# Tuning a nanobody against a DUF2147 protein

The target, a DUF2147 domain-containing protein from Acidithiobacillus: MCYRLALAILVVLGAALRSQPVWARDESICGVWATSHGEAYIRIYRVDGLFDGISLPSAEASVAAARAHHQPVILSGFAASPDHPGLYRYGRIFDPRNGQHFQGRLTLESEDRLKVYGYLGFSWLGGSTHWRRVATRSCSLSADAATAGKEHVP

The starting nanobody: QVQLVESGGGSVQAGGSLRLSCAASGNTSSVKVFGWFRQAPGKEREGVAALRPSTGRAYYADSVKGRFTVSLDNAKNTVYLQMNSLKPEDTALYYCAAIDYDSESEDPLYPMDAYWGQGTQVTVSA

Backbone model:
Amino acid sequence: MCYRLALAILVVLGAALRSQPVWARDESICGVWATSHGEAYIRIYRVDGLFDGISLPSAEASVAAARAHHQPVILSGFAASPDHPGLYRYGRIFDPRNGQHFQGRLTLESEDRLKVYGYLGFSWLGGSTHWRRVATRSCSLSADAATAGKEHVP
Amino acid sequence: QVQLVESGGGSVQAGGSLRLSCAASGNTSSVKVFGWFRQAPGKEREGVAALRPSTGRAYYADSVKGRFTVSLDNAKNTVYLQMNSLKPEDTALYYCAAIDYDSESEDPLYPMDAYWGQGTQVTVSA
């Protein structure tokens, strides 16, 4: 009786100790992403507890350089979903080609694959595209240059 | 490309009816969804109704279910919104949209394309 209770307690403690917080995973959305055909680079970063993404003039460019070149903010205001790791909701997607704004949802499907889902009015009325990670960077812009080269060593 | 022209807006008293029309022209065969949207002053644009031409299936916001009906006349390339039992809350600028997206096609640069009309005003007085 006591031996069985001790085993149950150890199993429960072992499971709790093995749980990882969502924010400790390598699946963070922050970094540099290439669009599906490599036509643009989007730097995703955190601002005021939410996630934004700005177009970069090159994969290695800083956000400061992008701002100086008047690059558009493509993603804005995405909130992480604590109960759904890798899901980011309630943001907006901007298409600079025609000025269209979409309601957005981002899904980190793997370390290097991001599903970008845009919709209008109804959450089912939308379409998706996929971006590929080209660099992992801190969610903080102050660390931007420190991590730029390490994720791309073949 | 698709061009859209809305008509049929106006002023009515609460409980009244209006029918909006949206005449579509250009490459209408590429349209996957026709939608009606509305924007009241100081508010964001919201979806009202949508219709898939391929299936004829219609969809509605909860606030308008049972009162509004969307339909398509394929021969005229015209989408209609029949609005019955109108309420002051329905007062808004109403837009028609043509939406060209395909989740089964190649990955596009952006999630979808939308074409918008100029809008038609609906005003419902108490």
């Amino acid at each position: 009786m006591c031996y069985r209770l001790a085993l149950a307690i150890l199993v429960v403690l072992g499971a709790a100790l093995r749980s990882q917080p969502v924010w400790a995973r390598d699946e963070s959305i922050c970094g540099v992403w290439a669009t599906s055909h490599g036509e643009a680079y989007i730097r995703i970063y955190r601002v005021d507890g939410l996630f934004d993404g700005i177009s970069l003039p090159s994969a290695e460019a800083s956000v400061a350089a992008a701002r100086a070149h008047h690059q558009p903010v493509i993603l804005s205001g995405f909130a992480a979903s604590p109960d759904h790791p890798g899901l980011y909701r309630y943001g907006r997607i901007f298409d600079p080609r025609n000025g269209q704004h979409f309601q957005g949802r981002l899904t980190l499907e793997s370390e290097d694959r991001l599903k970008v889902y845009g919709y209008l009015g109804f959450s089912w009325l939308g379409g998706s595209t996929h971006w590929r990670r080209v660099a992992t960077r801190s969610c903080s812009l102050s660390a931007d240059a420190a991590t730029a080269g390490k994720e791309h060593v073949p | 490309q698709v061009q859209l022209v809305e008509s049929g807006g106006g002023s009515v008293q609460a409980g009244g009816s209006l029918r909006l029309s949206c005449a579509a022209s250009g490459n209408t065969s590429s349209v996957k969804v026709f939608g009606w949207f509305r924007q009241a002053p100081g508010k964001e644009r919201e979806g009202v109704a949508a219709l898939r031409p391929s299936t004829g299936r219609a969809y509605y916001a909860d606030s308008v279910k049972g009162r509004f009906t969307v339909s398509l006349d394929n021969a005229k390339n015209t989408v209609y919104l029949q609005m019955n039992s109108l309420k002051p809350e329905d007062t808004a600028l109403y837009y028609c949209a043509a939406i060209d997206y395909d989740s089964e096609s190649e990955d596009p640069l952006y999630p979808m394309d939308a074409y918008w009309g100029q809008g038609t005003q609906v005003t419902v007085s108490a």

The site combined target strands, including Ile93, Phe102, Val116 and Gly126 to Thr129, with loops bearing Arg97, Leu120, Trp124 and Leu125. Residues are numbered sequentially along each chain, without an antibody scheme. All structures and binding effects here were computed, not measured in a laboratory.

Each variant was built on the best design so far, called the template, and compared with it.

## 1. Y110D

Predicted affinity fell with Y110D in CDR3. The tyrosine had rested against the target's Asp95, Pro96 and Arg97. The variant could not be placed reliably, but losing a broad ring and adding negative charge near target Asp95 may both have hurt.

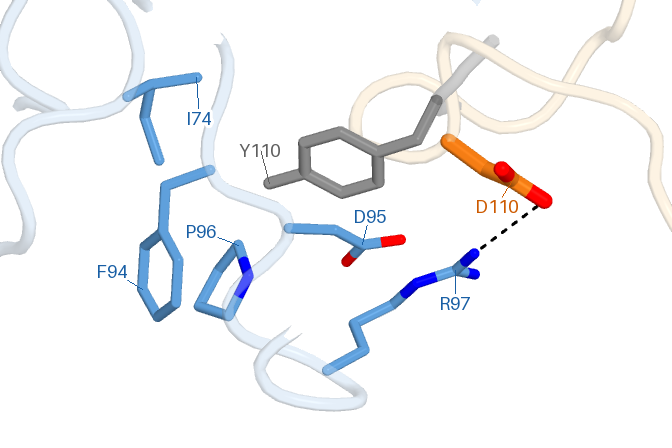
Y110D near target Asp95, Pro96 and Arg97, with the old side chain gray, the new one orange and target residues blue. Each close-up shows one of several predicted models, with close polar atoms joined by dashes; the text follows the consensus of the predictions, so the two can differ.

## 2. I99N

I99N, also in CDR3, was expected to reduce affinity. The isoleucine had touched the target's Leu120 and Leu125. No dependable pose emerged, though a polar amide is probably a poor partner for two leucines.

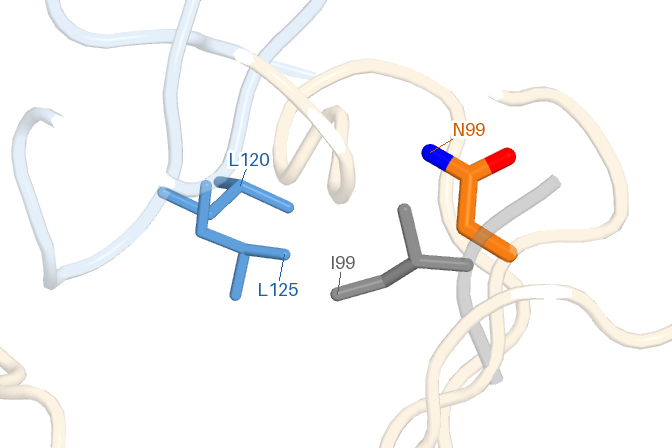
I99N overlaid on the template's pose, beside target Leu120 and Leu125.

## 3. V33P, A50F and Y101F

Together, V33P in CDR1, A50F in CDR2 and Y101F in CDR3 lowered predicted affinity. The binder's Val33 had contacted target Leu125, its Ala50 target Trp124, and its Tyr101 target Leu125 and Gly126. With three mutations and an uncertain pose, none could be singled out.

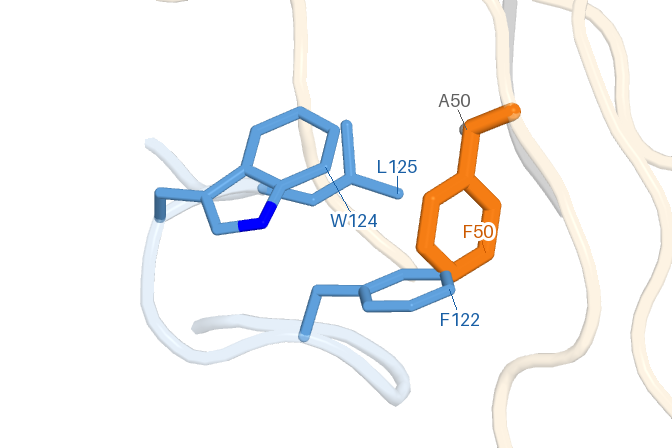
A50F overlaid on the template's pose, with target Phe122, Trp124 and Leu125.

## 4. Y59L

Y59L in CDR2 left predicted affinity about the same, so the template stayed. The tyrosine had leaned on the target's Trp124. Leucine might serve similarly, but the pose was too uncertain to tell.

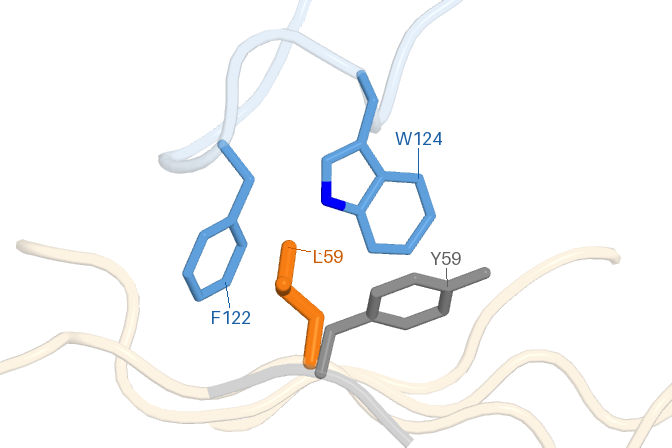
Y59L beside target Phe122 and Trp124.

## 5. E106P

With E106P in CDR3, predicted affinity rose, and this variant became the template. Neither residue made steady contact with the target. Elsewhere, the binder's Asp107 gained a backbone hydrogen bond with target Thr129, its Pro108 met target Glu39, and its Arg45 reached target Leu120. Binder Tyr101 let go of target Leu125 and Gly126. The effect was presumably indirect, perhaps from stiffening the loop or removing a charge.

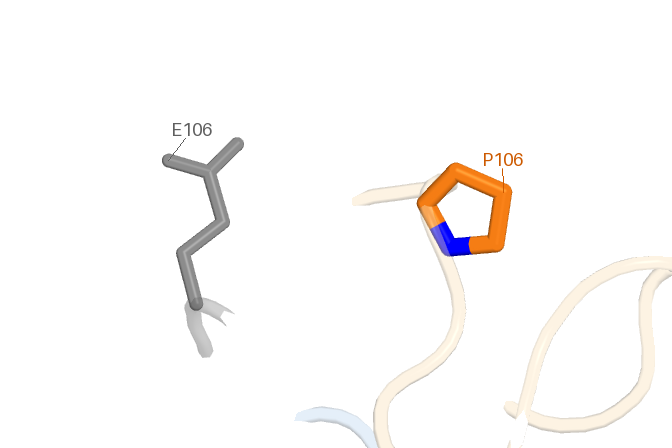
E106P with the old binder overlaid on the new pose and no target residue close enough to draw.

## 6. P108G

The CDR3 mutation P108G was expected to reduce affinity. Proline had packed against the target's Thr35 and Glu39 and made a backbone hydrogen bond with its Thr129. Glycine kept none of these, forming one with target Trp131 instead. Binder Ser103 also lost its bonds to target Ser128, although binder Tyr101 regained its earlier contacts. Less packing and a looser loop could explain the decline.

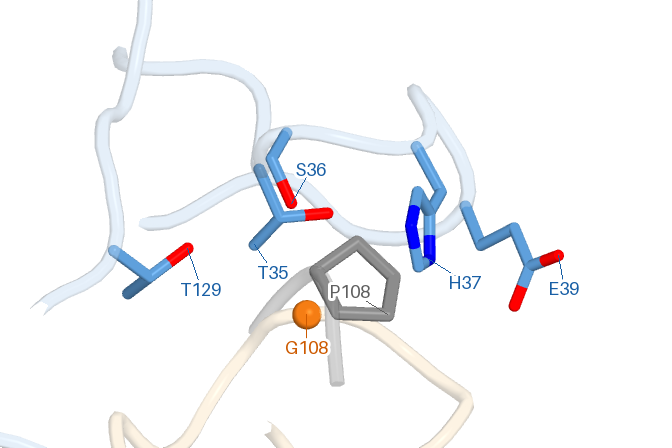
P108G near target Thr35, Glu39 and Thr129.

## 7. L109G

L109G, next along CDR3, brought predicted affinity down. In the template, the leucine had nestled among the target's Thr35, Ala40, Ile42 and Trp131. The new pose was unreliable, but glycine has no side chain to cover that largely nonpolar patch.

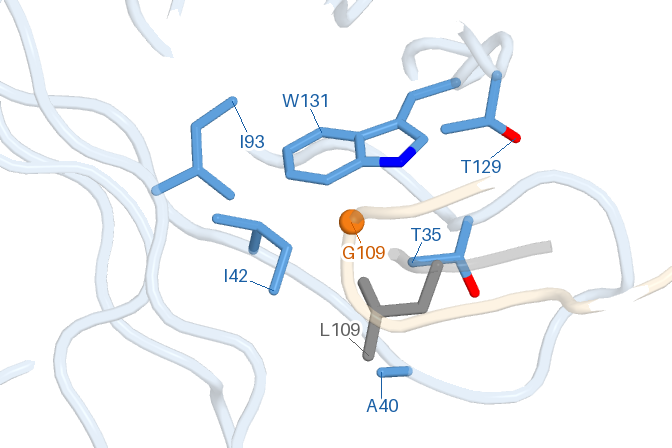
L109G among target Thr35, Ala40, Ile42 and Trp131.

## 8. Y110L

Y110L was expected to enhance affinity and was carried forward. Tyrosine had lain against the target's Ile74, Asp95, Pro96 and Arg97. The pose shifted, and leucine settled against target Phe102, Val116, Gly118 and Ser128.

A compact hydrophobic side chain plausibly suits this strand surface, where the target's glycine leaves room beside two nonpolar residues. The shift also gave binder Tyr101 a hydrogen bond to the backbone of target Gly126, while binder Arg45 and Ser103 lost contacts.

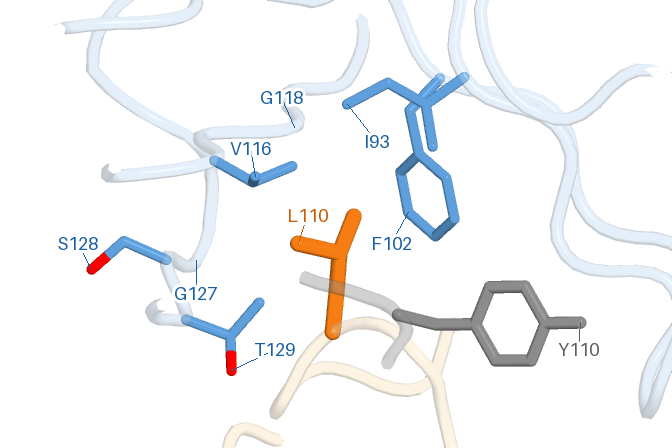
Y110L with target Phe102, Val116, Gly118 and Ser128.

## 9. P108W

Predicted affinity hardly moved with P108W, which was not kept. In the shifted pose, proline only grazed the target's Asp95 and Arg97. Tryptophan reached target Ala40, Ile74, Pro96 and Arg97, but binder Asp107 stopped packing against that arginine, and binder Leu109 lost a backbone hydrogen bond with target Asp95. Gains and losses may have cancelled.

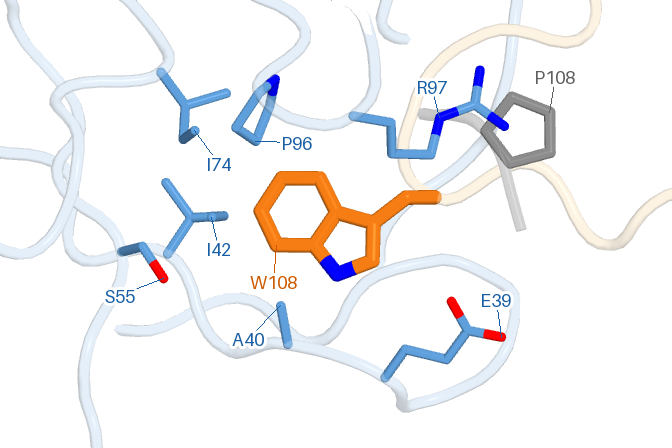
P108W near target Ala40, Ile74, Pro96 and Arg97.

## 10. Y59I

For Y59I, predicted affinity fell. Isoleucine touched the target's Trp124 just as tyrosine had, while binder Asp107 lost its packing against target Arg97. These contacts did not explain why isoleucine fared worse when leucine had been neutral on an earlier template.

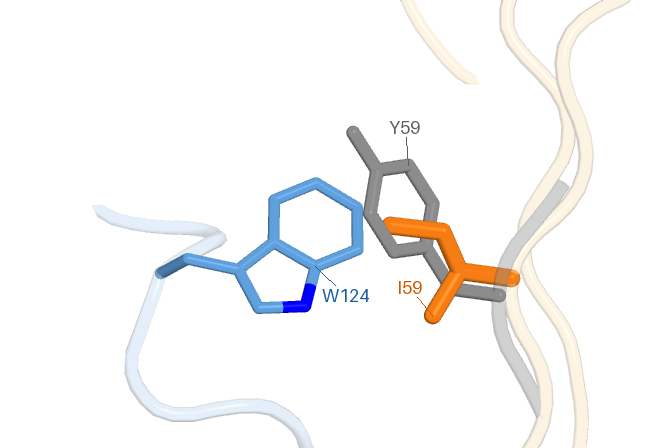
Y59I beside target Trp124.

## 11. M112N

M112N in CDR3 was expected to reduce affinity sharply. Methionine had spanned the target's Phe102, Leu120 and Gly126. The variant had no trustworthy pose. Asparagine is shorter and polar, and would probably find few hydrogen-bond partners on this greasy surface.

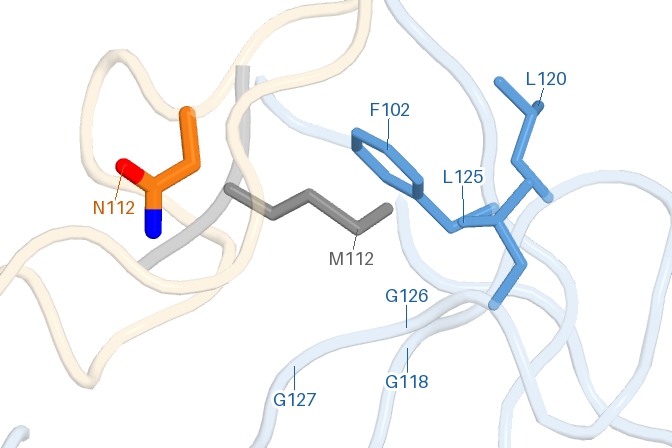
M112N near target Phe102, Leu120 and Gly126.

## 12. D113P

D113P in CDR3 caused a large drop in predicted affinity and left the pose uncertain. The aspartate had only brushed the target's Asn98 and Gln100, so lost contacts seemed an insufficient explanation. Proline restricts the backbone and removes its amide hydrogen, which may have distorted the loop beside binder Met112.

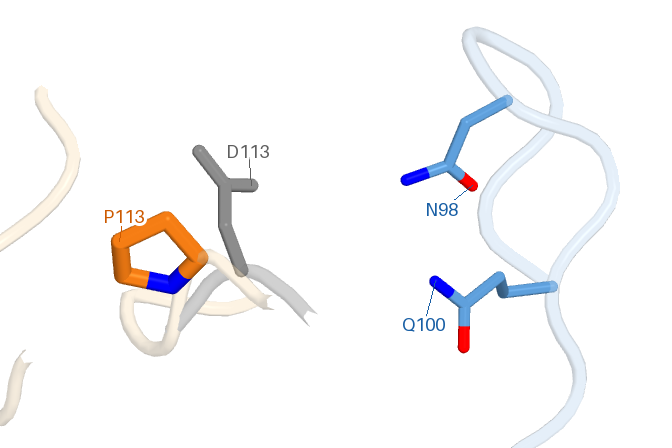
D113P beside target Asn98 and Gln100.

## 13. L110D

Predicted affinity fell steeply with L110D. Leucine had covered the target's Phe102, Val116, Gly118 and Ser128, and aspartate yielded no convincing pose. Burying a charge there would likely be costly. Aspartate had now lost to both tyrosine and leucine at this position.

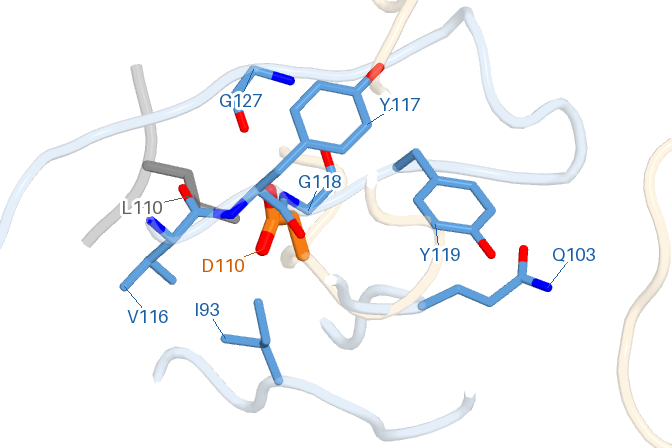
L110D overlaid on the template's pose, near target Ile93, Val116 and Gly118.

## 14. A114Y

A114Y in CDR3 was expected to reduce affinity. Alanine had made a backbone hydrogen bond with the target's Gln100. Tyrosine bonded to the backbone of target Leu125 instead, and binder Leu110 lost contact with target Val116. The bulky ring may have nudged the loop out of its seat.

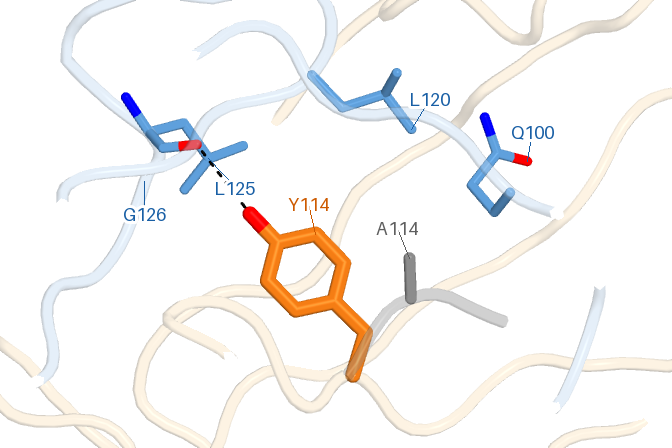
A114Y with target Gln100, Leu120 and Leu125.

## 15. R52I, Y59L and L110A

Combining R52I and Y59L in CDR2 with L110A in CDR3 sent predicted affinity far down. The binder's Arg52 had skimmed target Trp124, and its Tyr59 had packed against it. Shrinking binder Leu110 probably uncovered target Phe102 and Val116. That is a reasonable suspect, especially as Y59L alone had been neutral earlier, but the pose was unresolved and L110A was never tried alone.

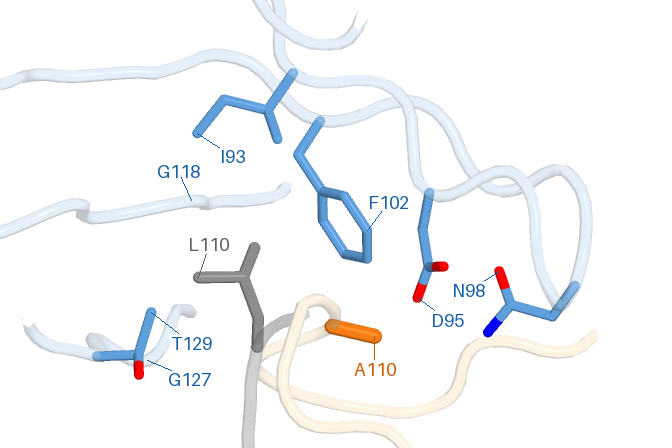
L110A near target Ile93, Phe102 and Gly118.

## 16. D107G, M112L and A114V

The CDR3 trio D107G, M112L and A114V raised predicted affinity and was kept. Binder Asp107 had formed a salt bridge with target Arg97 but also sat near the like-charged target Glu39. Glycine gave up both interactions and only grazed the arginine.

Binder Leu112 retained methionine's contacts with target Phe102 and Gly126, trading target Leu120 for Gly127. Binder Val114 lost alanine's bond with target Gln100 but packed against target Phe102 and Leu120. Binder Trp116 left that leucine and bonded to the glutamine, while binder Tyr101 lost its bond to target Gly126. Fuller hydrophobic coverage and less repulsion may have helped, though no mutation could be credited alone.

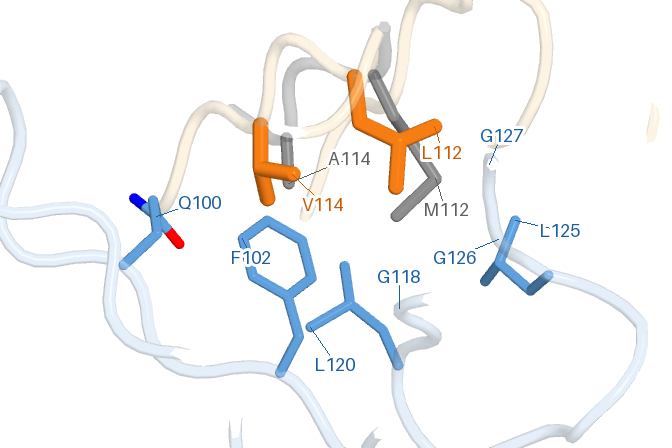
M112L and A114V near target Phe102, Leu120, Gly126 and Gly127.

## The final design

The best design carried E106P, D107G, Y110L, M112L and A114V. Its predicted affinity was far above the starting nanobody's, and its interface was modelled with moderate confidence.

Its sequence: QVQLVESGGGSVQAGGSLRLSCAASGNTSSVKVFGWFRQAPGKEREGVAALRPSTGRAYYADSVKGRFTVSLDNAKNTVYLQMNSLKPEDTALYYCAAIDYDSESPGPLLPLDVYWGQGTQVTVSA

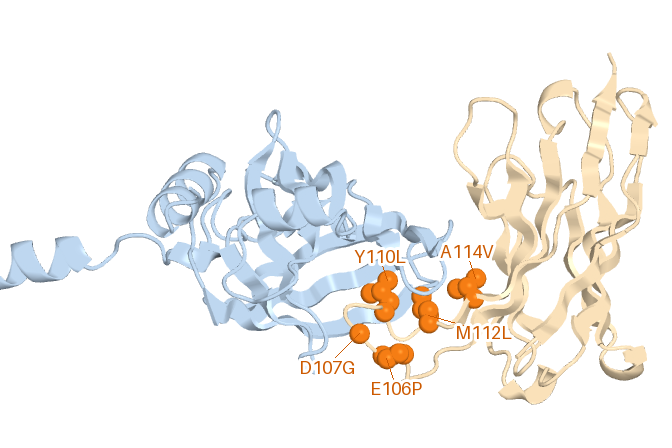
The final complex, with the target pale blue, the binder pale orange and side chains that differ from the start as orange spheres.

## What this target wants

The predictions favored moderately sized hydrophobic side chains in CDR3. Binder Leu110, Leu112 and Val114 surrounded target Phe102, with Leu110 also reaching target Ile93 and Val116. Binder Pro111 lay against target Gly127 and Ser128. Of these positions, only 110 showed a gain from a single mutation. Proline at binder position 106 also helped, apparently indirectly.

A second patch centred on target Trp124 and Leu125, met by binder Val33, Ala50, Arg52, Tyr59 and Ile99. From the framework, binder Phe37 covered target Leu120, and binder Trp116 hydrogen-bonded to target Gln100.

On the binder, the predictions argued against aspartate at 110, asparagine at 99 or 112, proline at 113, tyrosine at 114 and isoleucine at 59. Glycine at 108 or 109 was also unfavorable in the earlier pose. Overall, they favored close nonpolar packing around target Phe102, while extra bulk at the edge of the site brought no clear benefit.